Minibinder variants against coelacanth translationally-controlled tumor protein

The target is the translationally-controlled tumor protein homolog, isoform X1, of Latimeria chalumnae. Its site is a helical surface where leucines lie among lysine, arginine and glutamate side chains.

Target sequence: MITYKDIISGDEMFSDIYEIRENGCFFEVEGKVVERTISDVIGHQSTENPSSQGGKGQSLRCTKESCIDIVWDNKLQQTFFVEKKYNEYLRGYLKTITKLLEQTKPERVAPFLTCAEHQLKMILQKFKRYKFFTGESKNPKGMVVLLDYREDGVTPYMIFFKDGLEIKK

Starting binder, 72 residues: PNEEMERALRELLERAAETNGPGAVAIFYDELNETEERFEPGATDADSELALLLTLRAFLAFFRIEQAKRAQ

The two are predicted to dock like this:
């Protein structure tokens, strides 16, 4: 399993269990709206398989919540921006990534900046459509991920800067 | 106000084109940070978006200048 981590925070952002599409300087990671079951096992915690349990005497209260699988599975944390604050964040973030690329992958600097300049104009035109997420640690300098929906209005996808991620195997 | 920032960034890039040697990148970053602090961009959403885009273009222009120096 390949894990993509925020190069700044070290947070796990997503893995290759999702469909990953490339769009210029972004990965678009396709998610699903799912129901996650929160089990309250009162008075007992068990790692046993359901087939290995006698099933007797346990009271399970299942709570189902609708969520986006990427957000739930990777413990991404919703955050909020007004446009001015997002633009201020982006200037600092892009300087940080450019510095890191200059030091580690200098050949990536020009492609990253060219793509960012073009694609950020498109993102900022649609600013009010997005919801914003950080990694688990809520690192304020780390990557902020955007949530949008495909043209069908129901399929979520999340937008990650390619050059802000490192691959772990 | 954004016109002043555009002018200041253009002047910064002209100096970068004339600056050679191993410290040129660090000098550019320092001067860019000083330029941005002078203009305190972000008075409105439109101003903050323009400042972001101008900063990106300055970075891109700078690294294209650096690439051209190395090709000579």

The binder's third helix lies along target Leu90, Leu94, Leu113 and Leu124, while its second helix meets target Arg91, Lys95 and Lys99. Each step makes one mutation in the template, meaning the best design so far. All structures here are modeled, so every effect on binding is a prediction and not a measurement.

Step 1. F59W ranks worse than the template. Binder Phe59, in helix 3, rests against target Lys95 and Leu113, whereas the tryptophan variant cannot be placed with confidence. The larger ring may not fit between them, and the template keeps phenylalanine.

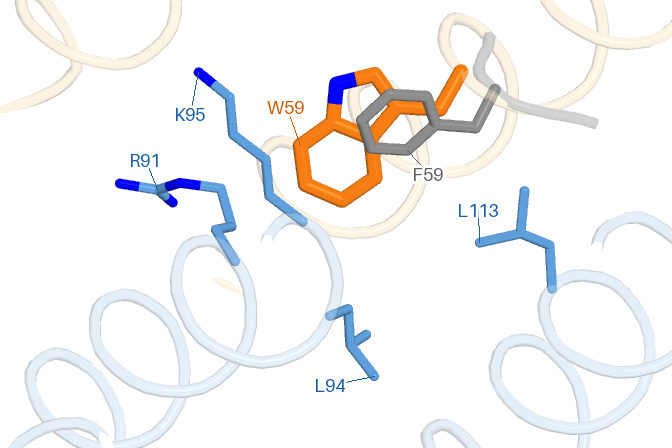
F59W near target Leu94, Lys95 and Leu113, with the old side chain gray, the new one orange and target residues blue. In every panel, a dashed line is a polar contact in that particular model; the text goes by what most predictions agree on, which may be fewer bonds.

Step 2. With L56K, predicted affinity falls sharply. Binder Leu56, in helix 3, touches target Leu94 and Glu117. Lysine could in principle pair with that glutamate, but no reliable complex emerges, perhaps because burying a charge beside Leu94 costs too much.

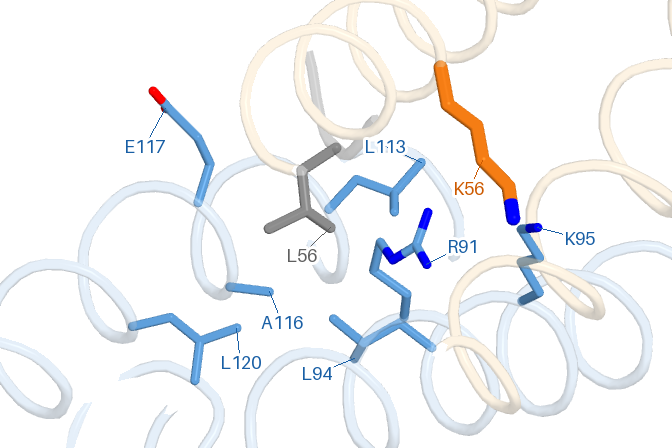
L56K laid onto the earlier design's pose, near target Leu94, Leu113 and Glu117.

Step 3. Y29L leaves predicted binding essentially unchanged. Binder Tyr29, in helix 2, lies against target Lys99 and hydrogen-bonds to its backbone, while leucine only grazes that residue. These contacts seem to contribute little, but without a gain the template retains tyrosine.

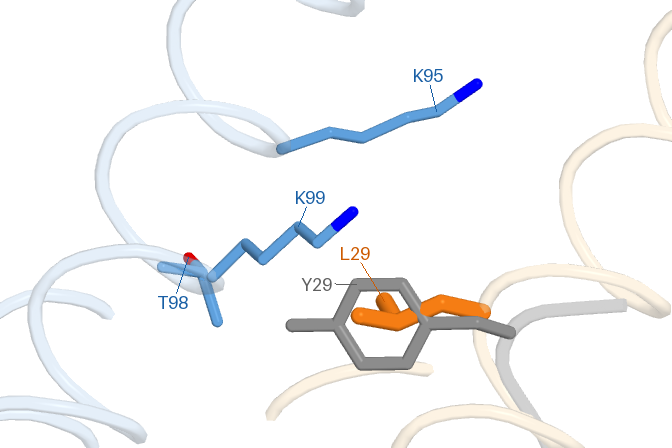
Y29L beside target Lys95, Thr98 and Lys99.

Step 4. L52D is computed to be unfavorable. Binder Leu52, in helix 3, nestles among target Asn87, Leu90 and Arg91, and the variant's placement is uncertain. Despite the nearby arginine, a short, charged side chain is probably a poor substitute for leucine's nonpolar surface.

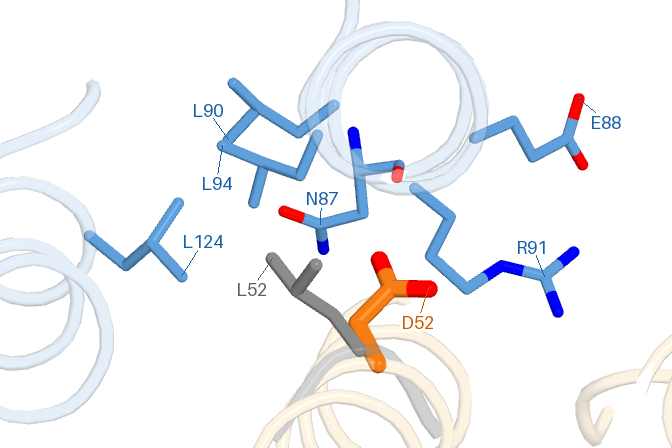
L52D superimposed on the earlier design's pose, near target Asn87, Leu90 and Arg91.

Step 5. S48W underperforms in silico by a wide margin. Binder Ser48, early in helix 3, sits against target Lys84 and Asn87 and hydrogen-bonds to the latter. Tryptophan yields no dependable binding geometry, plausibly because it crowds the spot and removes the hydroxyl.

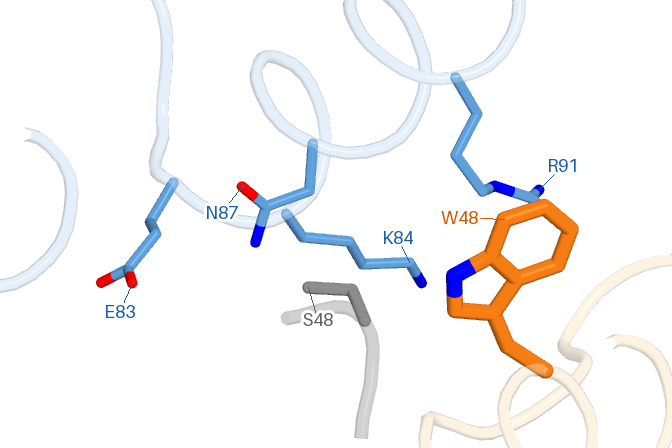
S48W laid onto the earlier design's pose, near target Glu83, Lys84 and Asn87.

Step 6. E36D greatly reduces predicted binding. From helix 2, binder Glu36 forms salt bridges with target Arg91 and Lys95, but the aspartate variant has no well-defined position on the target. It keeps the charge and is one methylene shorter, which suggests that reach matters here.

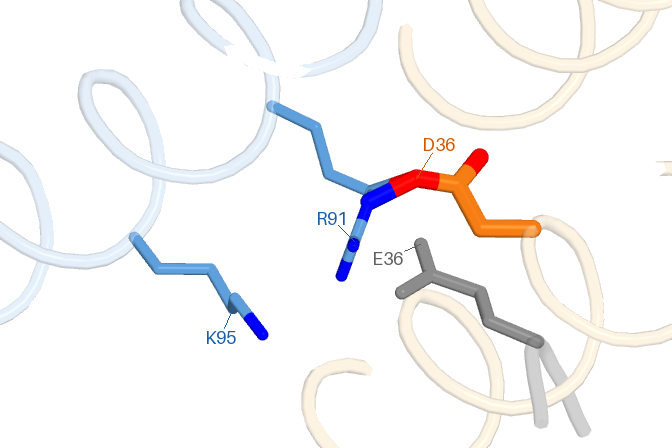
E36D with target Arg91 and Lys95.

Step 7. L60W ranks worse, so the starting design remains the template. Binder Leu60, in helix 3, contacts target Leu113 and Thr114. The variant's complex is too uncertain to interpret, though an indole ring may be too bulky for this patch.

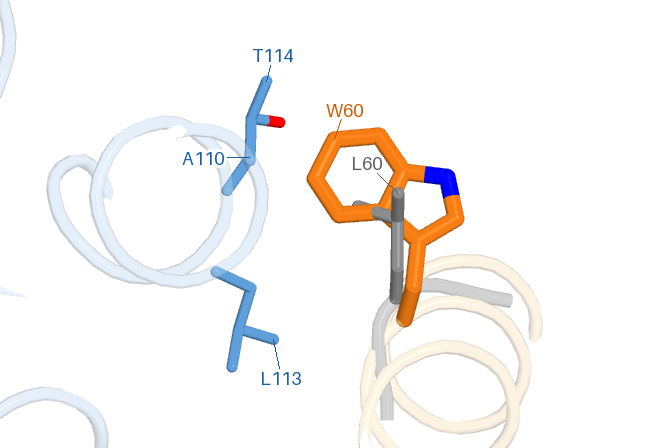
L60W beside target Ala110, Leu113 and Thr114.

Step 8. With L56I, predicted affinity rises, and the variant becomes the template. Binder Ile56 keeps leucine's contacts with target Leu94 and Glu117 and adds Leu113. Elsewhere, binder Phe59 gains target Thr98, while binder Leu52 loses target Asn87. Together with L56K, this suggests a hydrophobic position whose shape better suits isoleucine's branching.

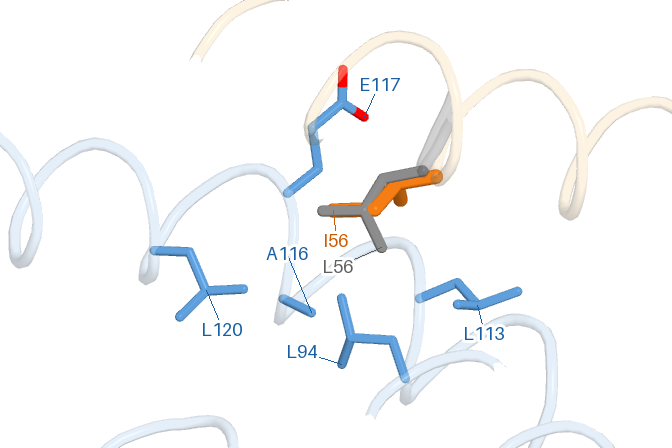
L56I among target Leu94, Leu113 and Glu117.

Step 9. F63H ranks far better and is carried forward. In the template, binder Phe63, late in helix 3, touches only target Val109. Histidine keeps that contact and also lies against target Glu102, forming a hydrogen bond to it. Binder Phe59 meanwhile trades target Thr98 for Leu94. A ring that can donate a hydrogen bond probably suits the neighboring carboxylate better than a nonpolar one.

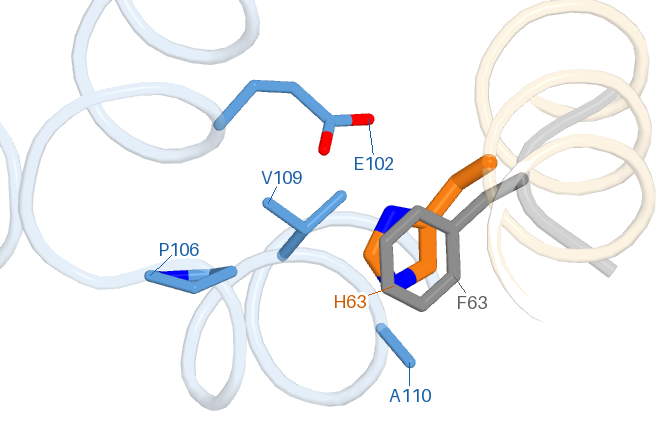
F63H near target Glu102, Pro106 and Val109.

Step 10. A51L improves predicted binding and joins the template. Binder Ala51, in helix 3, scarcely reaches target Arg91. Leucine settles against that arginine, and binder Glu36 gains packing with it too. The longer side chain may cover the arginine's aliphatic stem and steady it near its salt-bridge partner.

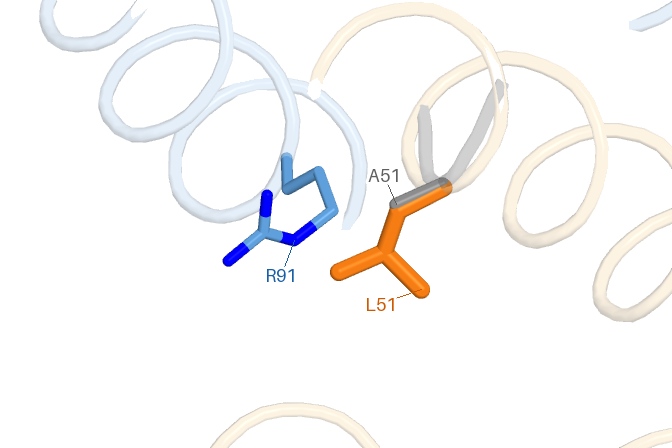
A51L beside target Arg91.

Step 11. L53M is computed to be about neutral, so leucine stays. Binder Leu53, in helix 3, touches target Lys121, and methionine extends to Glu117 and Leu120 as well. The wider contact brings no clear gain, possibly because ordering a flexible side chain has its own cost.

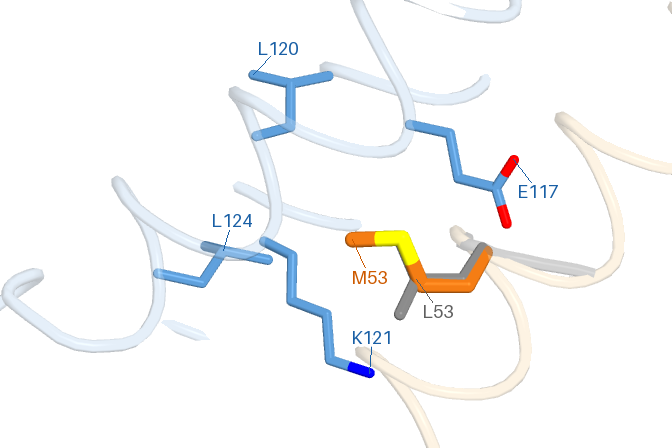
L53M with target Glu117, Leu120 and Lys121.

Step 12. E49I underperforms the template in silico. Binder Glu49, in helix 3, touches target Leu124 and sits near the like charge of target Glu83. Isoleucine keeps the Leu124 contact and removes the apparent repulsion, so the contacts do not explain the decline.

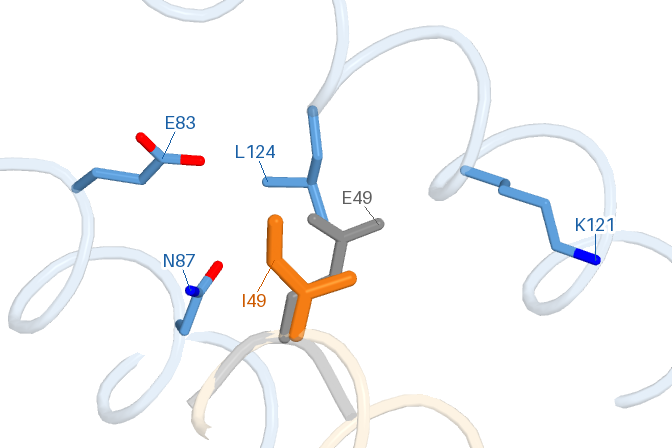
E49I near target Glu83 and Leu124.

Step 13. With E40W, predicted affinity falls. Binder Glu40, in helix 2, lies against target Glu88 and Arg91 and forms a salt bridge with the arginine. Tryptophan touches both, plus target Lys84, with which it has a backbone hydrogen bond. However, the salt bridge disappears and binder Thr55 loses Arg91, which probably outweighs relief from Glu88's like charge.

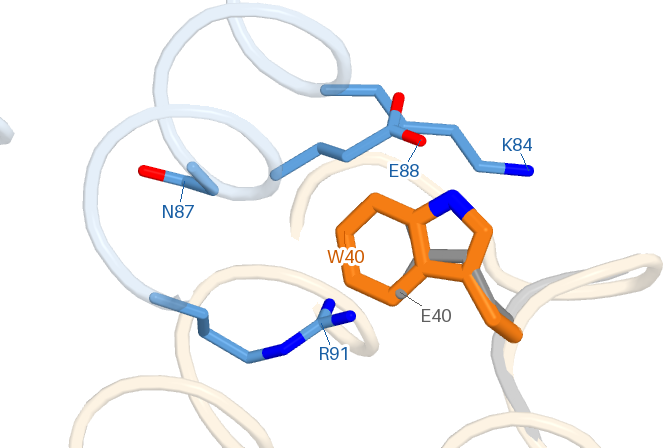
E40W beside target Lys84, Glu88 and Arg91.

Step 14. E49F is computed to be strongly unfavorable. Phenylalanine keeps the glutamate's contact with target Leu124 and adds Leu120. Packing is lost elsewhere, between binder Ser48 and target Asn87, binder Arg57 and target Glu117, and binder Phe59 and target Leu94. The ring may shift helix 3, and since isoleucine also ranks worse, the position may prefer a polar residue.

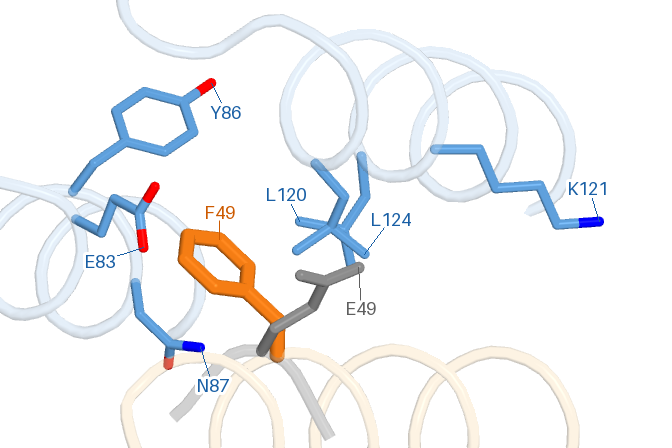
E49F near target Glu83, Leu120 and Leu124.

Step 15. L50H ranks about level with the template and is not kept. Neither leucine nor histidine at this helix 3 position makes a lasting contact with the target, which is consistent with the neutral result.

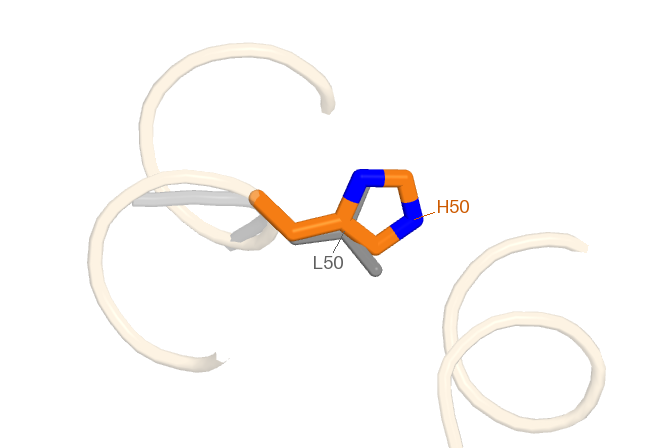
L50H, with no target residue close enough to be drawn.

Step 16. F59L outperforms the template in silico and replaces it. Binder Leu59 meets target Leu94, Lys95 and Leu113, just as phenylalanine does, and binder Leu32 now reaches Lys95. With tryptophan ranking worse and leucine better, a smaller hydrophobic residue here may let helix 2 settle closer.

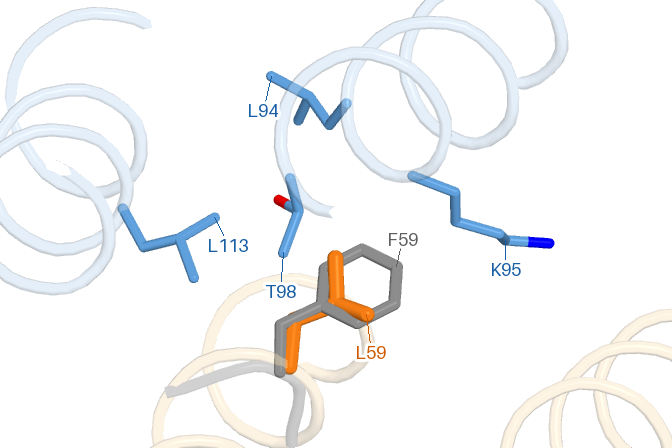
F59L among target Leu94, Lys95 and Leu113.

Step 17. Y29W reduces predicted binding. Both rings lie against target Lys95 and Lys99. Binder Asp45 gains a hydrogen bond to the backbone of target Lys84, but binder Leu32 loses target Lys95 and binder Leu59 loses target Leu94. Since binder position 29 tolerates leucine, the likely problem is extra bulk disturbing its neighbors.

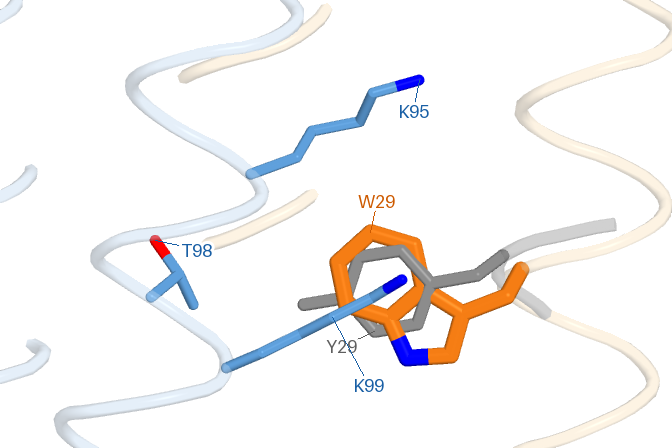
Y29W beside target Lys95, Thr98 and Lys99.

Step 18. T55R ranks far worse, and the template stands. Binder Thr55, in helix 3, rests against target Arg91. Arginine keeps that contact and hydrogen-bonds to the Arg91 backbone, but brings a positive charge against target Lys95. Binder Glu36 loses its salt bridge to that lysine, binder Leu32 no longer touches it, and binder Leu59 loses target Leu94. Repulsion and crowding are the likely causes.

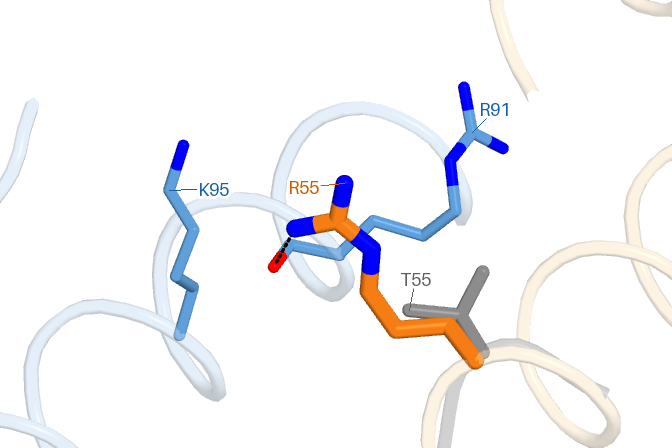
T55R with target Arg91 and Lys95.

The best design overall is the template from step 16, carrying A51L, L56I, F59L and F63H. It ranks far better than the start, and its interface is predicted with confidence.

Final sequence: PNEEMERALRELLERAAETNGPGAVAIFYDELNETEERFEPGATDADSELLLLLTIRALLAFHRIEQAKRAQ

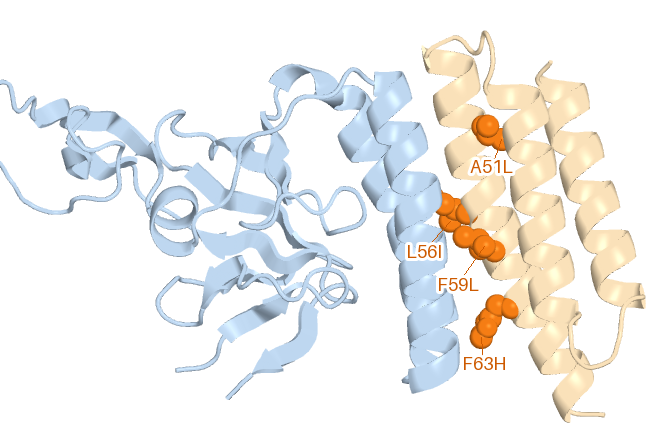
The whole final complex, with the target pale blue, the binder pale orange and the side chains that differ from the start as orange spheres.

Against this target, the predictions favor medium-sized aliphatic side chains along binder helix 3. Leu52, Ile56, Leu59 and Leu60 together cover target Leu90, Leu94 and Leu113. Polar residues flank this strip, with binder Ser48 hydrogen-bonding to target Asn87 and binder His63, the largest predicted gain, to target Glu102.

Around target Arg91 and Lys95, the predictions favor long acidic side chains supported by nonpolar packing. Binder Glu36 bridges to both, Glu40 pairs with the arginine, and Leu51 lies against it. Glutamate is also preferred over the hydrophobic residues tried at binder position 49, whereas Y29L, L50H and L53M make little difference.

In the binder, the predictions disfavor tryptophan at positions 29, 40, 48, 59 and 60, aspartate at 52 or lysine at 56 within the hydrophobic strip, a shorter acid at 36, and arginine at 55. A new contact tends to rank poorly when it costs a salt bridge to target Arg91 or Lys95.